# Reshaping a nanobody against adenylate kinase

The target is adenylate kinase from Candidatus Woykebacteria, possibly a single domain of it.

Target sequence: MASRSVYLVFGSEGSGKTTHAKLLADYLKIPFVSSGSLIRKEIESESVIGKKFAIRSSAYVEDDLVIPFILSVLEDSKYRNGFIIEGFPRDLNQLKSLQEFLARKDLAIKKAIYVTLSESEAIRRLIQRARSDDTPDQIKARLSAYREHKKEMIDELSRSKLLLEIDNSRAKEEVFEELKNKI

Starting nanobody, numbered sequentially like the target: EVQLQASGGGFVQPGGSLRLSCAASGYTISTYIMGWFRQAPGKEREFVSAIFPSSGGSTYYADSVKGRFTISRDNSKNTVYLQMNSLRAEDTATYYCAPRKYYGDDDGYYGYWYWGQGTQVTVSS

Predicted starting complex, target first:
């Protein structure tokens, strides 16, 4: 029976996770899903759910909005044989919801790839992208909040032996060769 | 530096009208969701209205102001407006305008409202 594997890719903003997620999807010949891109598309199209995403006061979309939305996208038959997903799950509750969904589809997470980057390098990359209203202190606060928010999820993935940490402070080619060898 | 200046507040009788303005410098509002929020003393800041960047720009209103307030934008003046009609005592608050910005290209879907200085609206007989 063919493997029906799901790969998670996560990391803070500026970590370079999307680059490696796309390269891995091409290498494994499976679809790539970006939760961030899906949400942005809804906001830009001004759909009913996109307006709800856009007007919230909090930085992150609430679980009761994002979980049903992402899982409904994953019902598409193109995902039935496995996929790579980036930006979801973002916390332990989302991870548990995804695992329950995958179990019903006879799918399983094979690896959860945590793309890391030193704080100083992440700040440097984000300042280079942001032009006017991003200060180093604002960036640092967002990076710290990301780490705290993810802690329980990372601990669970590690305990389940699914976690693969990849340090992206090195050359892209070196990082991707390591990723290929360890998945 | 990005700056937002809300103005047009003041004292008004119940049933009266005010028009708030929010002029932006340091960025172009036409590509952002622009919003109005308000905060009464001792209360949390609450959503009032937003206008989306698309051609024709969809609008969105809190239930408490629907039918009385109208948001609009003038991209040539880089300014967002809030027309407030049929004002009530409960509309008394400091009003803030802000763009909605999304951060984290990799995560794509979180964002912050960037608050400028507010303008005081007081509705009293």
């Amino acid at each position: 029976m063919a493997s029906r594997s799901v790969y998670l890719v996560f990391g803070s903003e500026g970590s370079g996770k999307t680059t490696h997620a796309k390269l891995l999807a091409d290498y494994l010949k499976i679809p790539f899903v970006s939760s961030g891109s899906l949400i942005r598309k809804e906001i830009e199209s001004e759909s009913v759910i996109g307006k709800k995403f856009a007007i919230r006061s909090s930085a992150y979309v609430e679980d009761d909005l994002v979980i049903p939305f992402i899982l409904s996208v994953l019902e598409d038959s193109k995902y039935r044989n496995g996929f790579i997903i980036e930006g979801f799950p973002r916390d332990l509750n989302q991870l548990k919801s995804l695992q329950e969904f995958l179990a019903r589809k006879d799918l399983a997470i094979k690896k959860a790839i945590y793309v890391t980057l030193s704080e100083s390098e992440a700040i440097r990359r984000l300042i280079q992208r942001a032009r006017s209203d991003d200060t180093p202190d604002q960036i640092k606060a967002r990076l710290s909040a990301y780490r705290e928010h993810k802690k329980e999820m990372i601990d669970e993935l590690s305990r389940s032996k699914l976690l693969l940490e990849i340090d992206n402070s090195r050359a892209k080619e070196e990082v991707f060769e390591e990723l290929k060898n360890k998945i | 530096e990005v700056q937002l200046q809300a103005s047009g507040g003041g004292f008004v009788q119940p049933g009266g009208s005010l028009r708030l303005s929010c002029a932006a410098s340091g960025y172009t509002i036409s590509t952002y969701i622009m919003g109005w929020f308000r905060q009464a003393p001792g209360k949390e800041r609450e959503f009032v209205s937003a206008i989306f960047p698309s051609s024709g720009g969809s609008t969105y209103y809190a239930d408490s102001v629907k039918g009385r307030f109208t948001i609009s934008r003038d991209n040539s003046k880089n300014t967002v407006y809030l027309q407030m009609n049929s004002l009530r005592a409960e509309d008394t608050a400091t009003y803030y305008c802000a763009p909605r910005k999304y951060y984290g290209d990799d995560d794509g879907y979180y964002g912050y409202w960037y608050w400028g200085q507010g303008t005081q609206v007081t509705v009293s007989s």

All structures and binding changes here are computed predictions, not laboratory measurements.

## 1. Y109D

With Y109D in the binder's CDR3, predicted binding is improved. The tyrosine packs against target I39, V61 and R90, whereas the aspartate gives up that packing and hydrogen-bonds through its backbone to target R40. Elsewhere, binder D106 gains a salt bridge to target R129. Since the new bond at 109 uses the main chain, the benefit may come from letting the loop resettle. This variant becomes the parent, the design on which the next replacements are made.

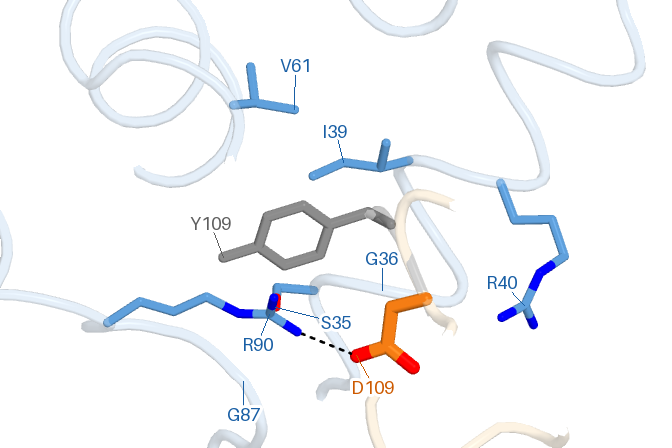
Y109D near target I39, R40, V61 and R90, with the old side chain gray, the new one orange and the target's residues blue. These views use one predicted model apiece and draw its polar contacts as dashes; some don't hold up in repeat predictions, and the text doesn't count them.

## 2. G108Q/Y114D

The CDR3 pair G108Q/Y114D leaves predicted binding unchanged. Glutamine reaches target G87, where glycine has no lasting contact, and D114 gives up the tyrosine's faint touch on target D134. The binder shifts, and its K101 loses a salt bridge to target D133. Gains and losses may cancel, and the parent stays.

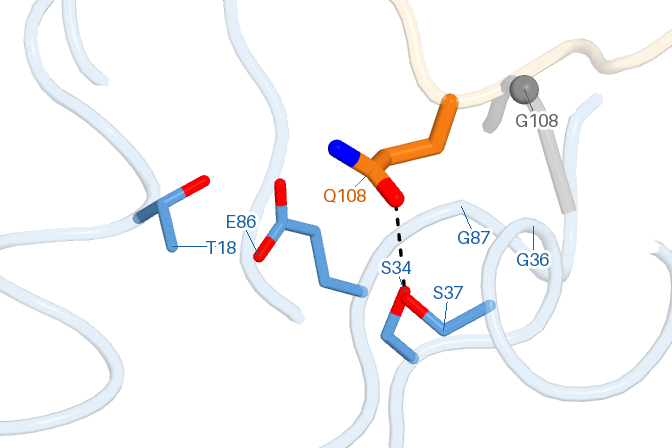
G108Q near target S34, G36, E86 and G87, with the old binder laid onto the new pose.

## 3. D106H/W113I

D106H/W113I, also in CDR3, is predicted to be very harmful and is discarded. In the parent, D106 hydrogen-bonds with target G16 and K17 and pairs with R129. Binder W113 packs on target A54 and S57 and hydrogen-bonds to the backbone of A54 and R56. Histidine lacks the negative charge and isoleucine lacks the indole ring with its NH donor, so either could remove an anchor. The variant cannot be placed reliably on the target.

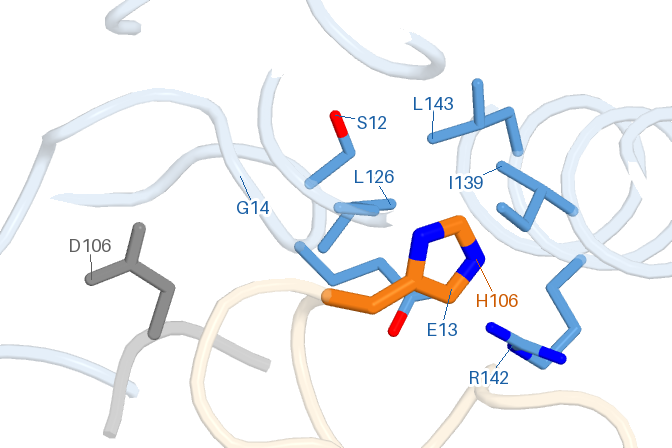
D106H near target E13, G14 and R142, with the variant laid onto the parent's pose.

## 4. Y103R/Y114R

Predicted binding is improved by Y103R/Y114R. Both CDR3 tyrosines only graze the target, but R103 forms a salt bridge with target D134, and R114 forms one with target D133. R103 also packs against target R142 despite their like charges, while binder D106 loses its links to target G16 and R129. Long, positive side chains appear to suit this acidic loop, though neither is tested alone. Both are carried forward.

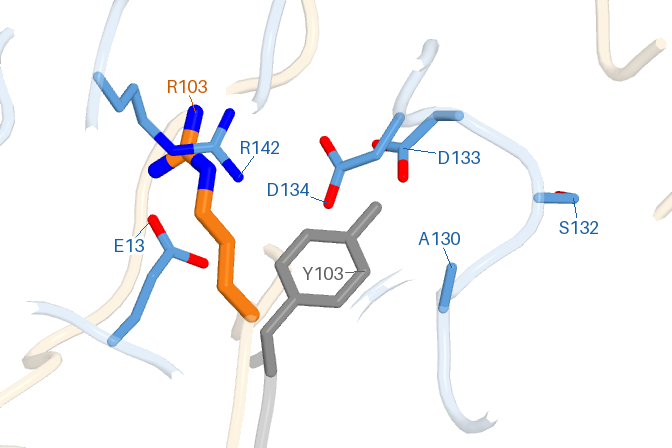
Y103R near target E13, D133, D134 and R142.

## 5. G108P/D109G

G108P/D109G is predicted to be harmless, with no gain. In the parent, the backbones of G108 and D109 hydrogen-bond to target R90 and R40, respectively. Now proline rests on target A59, glycine skims target G36, and binder D107 gains a salt bridge to target K150. The loop seems to exchange one set of contacts for a comparable one, and the parent is kept.

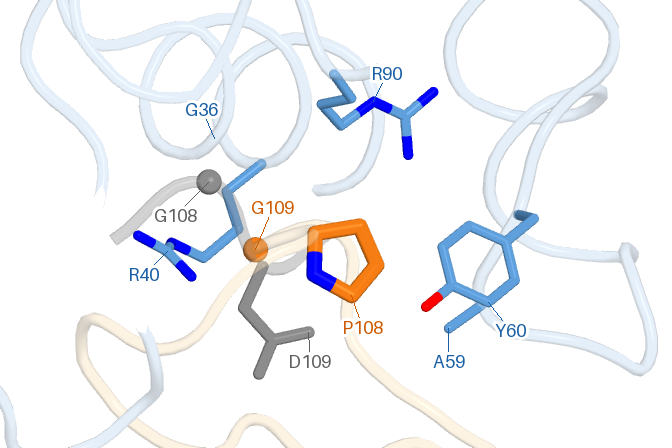
G108P/D109G near target G36, R40, A59 and R90, with the old binder laid onto the new pose.

## 6. G108P/Y110G

With G108P/Y110G, predicted binding is again unchanged. The parent's Y110 packs on target G36, I39, V61 and R90, and glycine retains only light contact in that area. P108 trades the glycine's bond to target R90 for backbone bonds to S35 and G36 and packing on G87. Binder R103 and D106 gain salt bridges to target E13 and K17, respectively, perhaps offsetting the lost ring. The pair is not adopted.

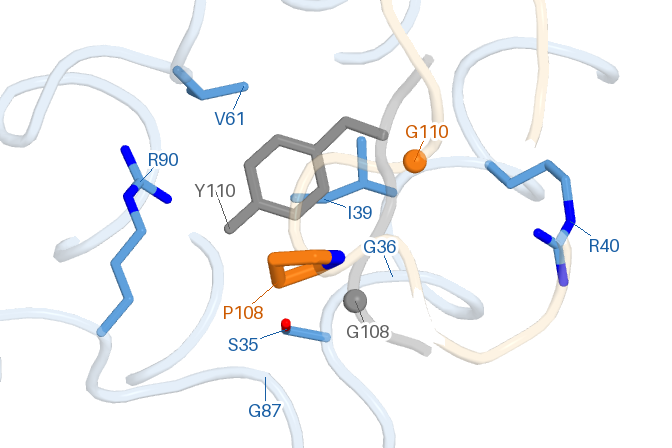
Y110G and G108P near target S35, G36, I39, V61 and R90.

## 7. D105E

Lengthening a CDR3 acid with D105E makes no appreciable difference to predicted binding. The aspartate has no stable partner, and the glutamate merely brushes target T18, K22, R40 and E86. Binder D106 gains a hydrogen bond to target G14 and a salt bridge to K17, without evident benefit. The parent keeps D105.

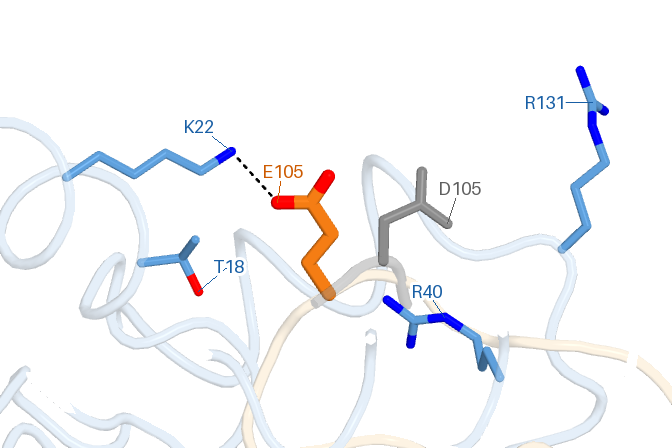
D105E near target T18, K22 and R40.

## 8. F52R

F52R in CDR2 sharply reduces predicted binding and is dropped. The phenylalanine lies against target E46 and K51, and with arginine no dependable binding arrangement emerges. A nearby glutamate might seem to invite a positive charge, but the lysine is close too. The surface probably favors a flat ring that can rest on the carbon portions of those side chains.

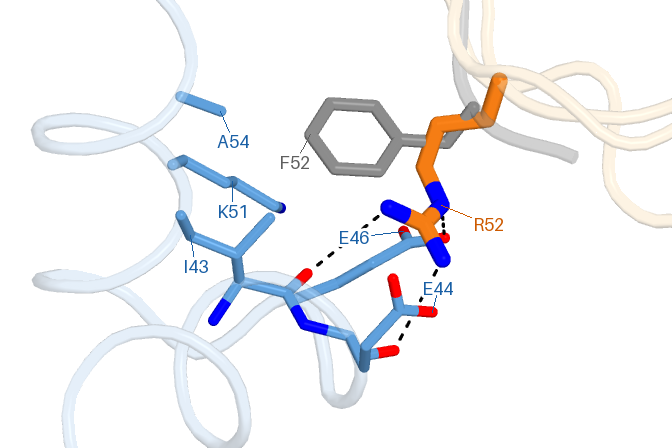
F52R near target I43, E44, E46 and K51.

## 9. F52Y/P53R

The CDR2 pair F52Y/P53R leaves predicted binding about where it was. Tyrosine keeps the packing on target E46, loses that on K51 and adds a hydrogen bond to the backbone of I43. R53 forms a salt bridge with target E44, whereas proline only grazes E46. These new bonds may do no more than repay the cost of shedding water and losing proline's rigidity. The parent stands.

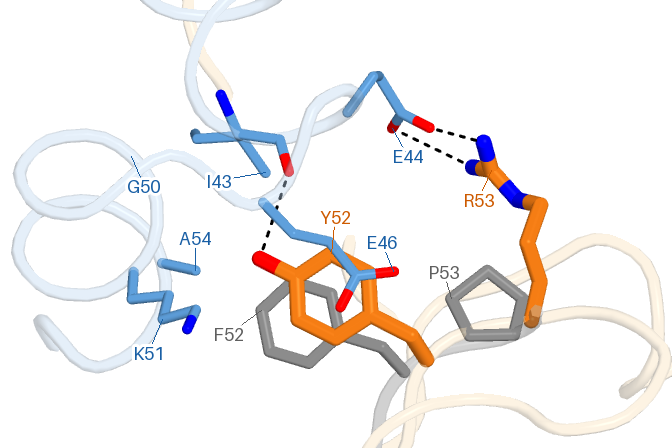
F52Y/P53R near target I43, E44, E46 and K51.

## 10. F52Y/Y110G

Combining F52Y with Y110G is predicted to be helpful. Y52 hydrogen-bonds to the backbone of target I43 and packs along I43, E44 and E46. G110 again surrenders the tyrosine's packing around target I39 and V61. The binder shifts, bringing its framework F37 onto target I55 and the backbone of its R45 into a hydrogen bond with target S57. Removing bulk may permit this reseating, but the two replacements cannot be credited separately. This is the new parent.

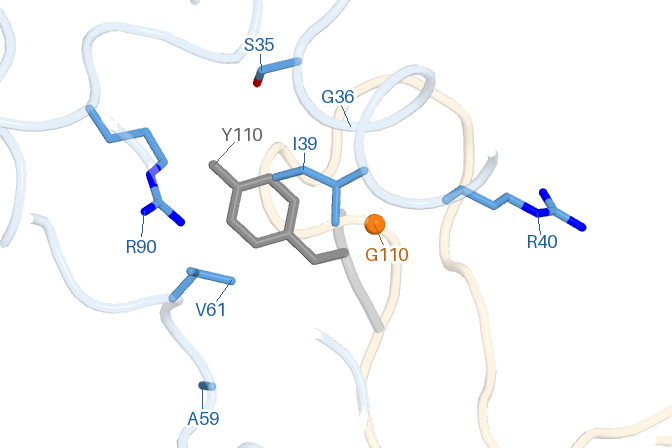
Y110G near target G36, I39, V61 and R90.

## 11. Y102R/G108S

Predicted binding is reduced by the CDR3 pair Y102R/G108S. Y102 packs on target R40, and arginine keeps that contact while bringing positive charges together. S108 turns glycine's light contacts into a backbone bond to target S35 and packing on G87, but binder R103 loses its salt bridge to target E13. Repulsion at R40 is a plausible cause, although serine could also disturb the loop. Neither replacement is kept.

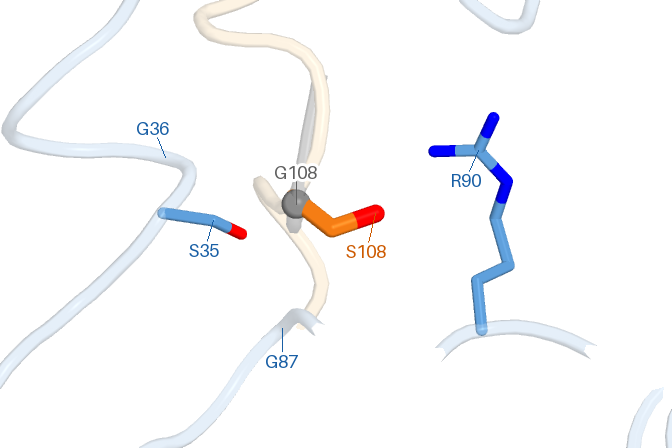
G108S near target S35, G36, G87 and R90.

## 12. Y102R/D106G

Y102R/D106G is predicted to be harmful as well. R102 again meets the like charge of target R40. G106 loses the aspartate's backbone bond to target K17 and only skims the surface, while binder R103 no longer packs on target R142. A second decline with Y102R strengthens the suspicion against it, though removing an acid beside a lysine could also contribute. The parent is retained.

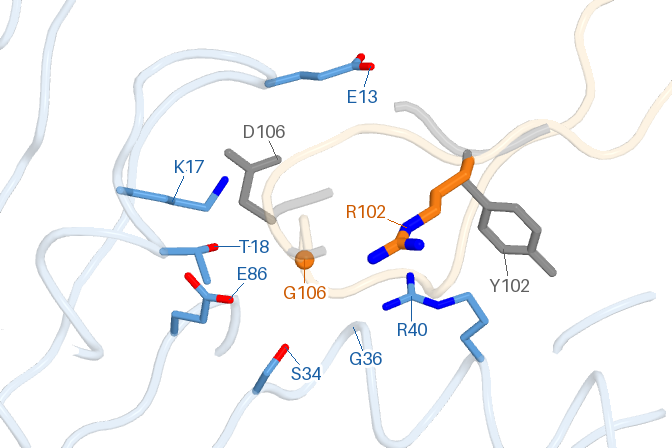
D106G and Y102R near target K17, T18, R40 and E86.

## 13. D105H/G110D

D105H/G110D reduces predicted binding. H105 packs on target R129, where the aspartate has no regular contact. D110 goes beyond glycine's light touch to pack on target G36 and I39 and form salt bridges with R56 and R90, but it also approaches the negative E62. The binder moves, and its Y60 loses packing on target E46. That displacement may outweigh the salt bridges, though the contacts do not settle which replacement is responsible. Both are set aside.

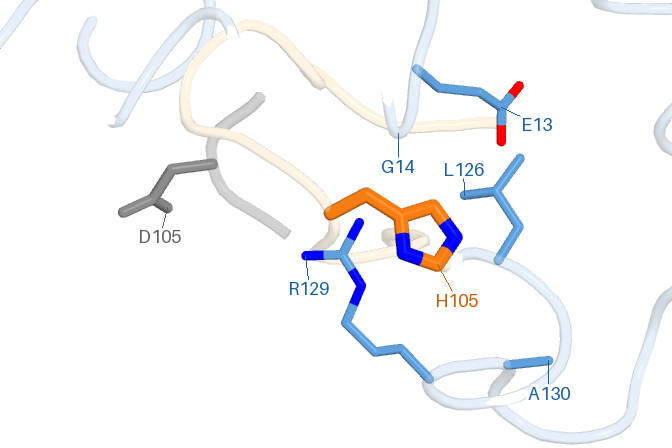
D105H near target E13, L126 and R129, with the old binder laid onto the new pose.

## 14. G108P/D109G

On the current parent, G108P/D109G improves predicted binding. Before the change, both positions touch the target only lightly. Now P108 packs on target R90, G109 forms a main-chain hydrogen bond with the backbone of target A59, and binder D105 gains a hydrogen bond to target S37.

The same pair is neutral in variant 5, whose parent lacks Y52 and G110. A rigid proline followed by two flexible glycines may allow a turn that the earlier loop could not make. The variant becomes the parent.

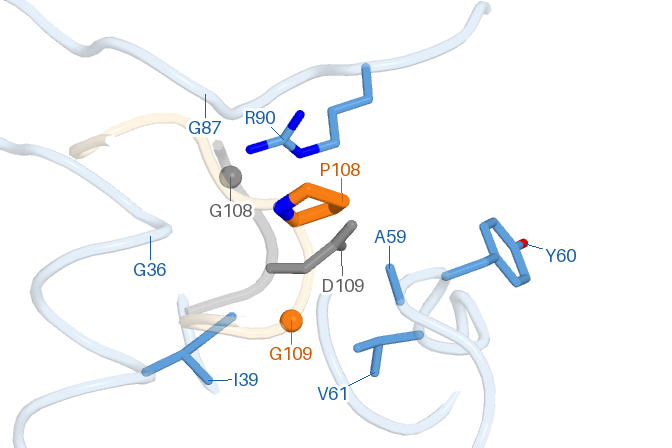
D109G and G108P near target A59, V61 and R90.

## 15. G110Y

With G110Y, which restores the original tyrosine, predicted binding is greatly reduced. The ring regains its packing on target I39, V61 and R90, which glycine cannot provide. However, binder P108 loses its packing on target R90, and binder R45 loses that on target S57. This single replacement shows that the remodeled loop favors glycine over tyrosine here, probably because the ring competes with P108 for the same surface. G110 stays.

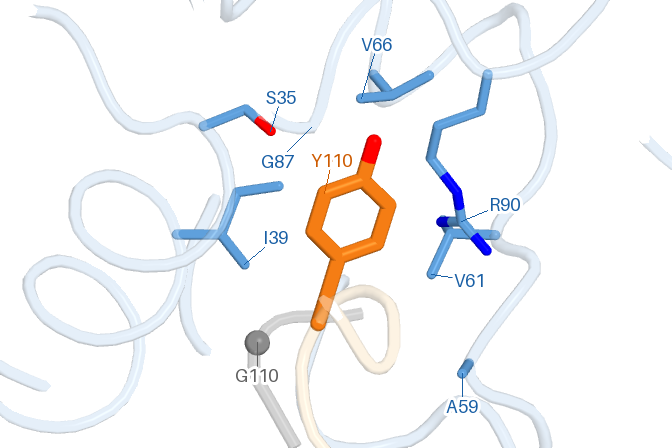
G110Y near target I39, A59, V61 and R90.

## 16. Y52H/D105E

Y52H/D105E is predicted to be strongly harmful and is not kept. Histidine's smaller ring may be unable to match Y52's packing and its bond to target I43. D105 now hydrogen-bonds to target S34 and S37 close to the negative E86, so a longer acid may fit poorly, even though it is harmless in variant 7. The variant's position on the target is too uncertain to tell these explanations apart.

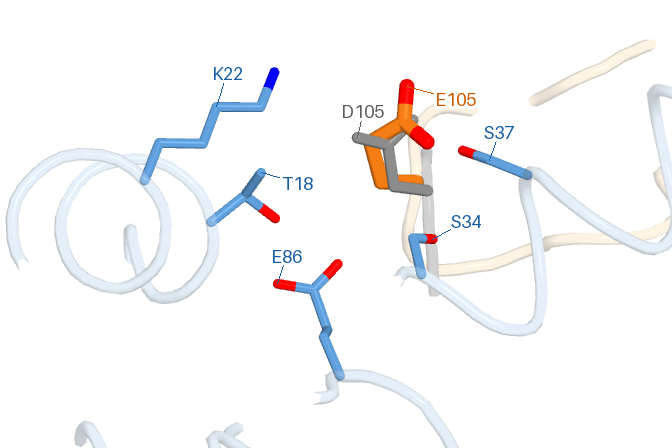
D105E near target S34, S37 and E86, with the variant laid onto the parent's pose.

## The resulting design

Variant 14 is the best overall. It differs from the start by F52Y/Y103R/G108P/Y109G/Y110G/Y114R, its interface is modeled with confidence, and its predicted binding is greatly improved.

Final sequence: EVQLQASGGGFVQPGGSLRLSCAASGYTISTYIMGWFRQAPGKEREFVSAIYPSSGGSTYYADSVKGRFTISRDNSKNTVYLQMNSLRAEDTATYYCAPRKYRGDDDPGGGYWRWGQGTQVTVSS

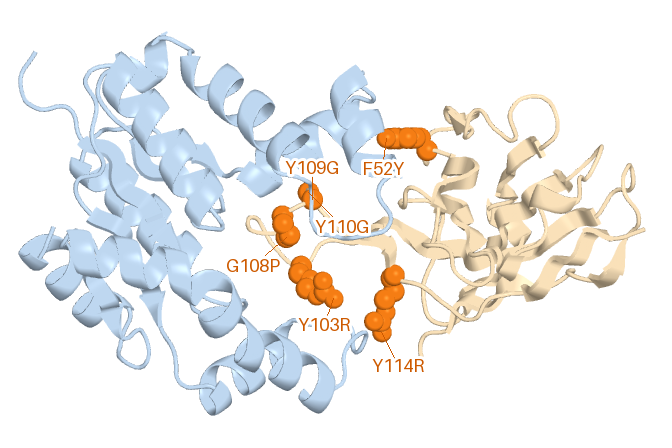
The whole final complex, with the target pale blue, the binder pale orange and side chains that differ from the start as orange spheres.

## What this target wants from a binder

The predictions favor phenylalanine or tyrosine at binder position 52, against target E46, with tyrosine also reaching the backbone of I43. Around target I55 to S57, the modeled interface rests on binder framework residues F37, R45 and F47 and on the hydrogen bonds of binder W113.

They also favor locally matched charges. Positive side chains at binder 101, 103 and 114 face target D133 and D134, while binder D106 pairs with target K17 and R90. A neutral ring at binder 102 lies on target R40, and the short D105 fits beside target S34 and S37.

At binder 108 to 110, shape appears to matter more than bulk: proline followed by two glycines is preferred against target A59 and R90. The clearest things to avoid are arginine at 52 and, once this turn is in place, tyrosine at 110. Arginine at 102, aspartate at 110, histidine at 52 or 105, and the loss of D106 or W113 are also suspect, though each is tested only alongside another replacement.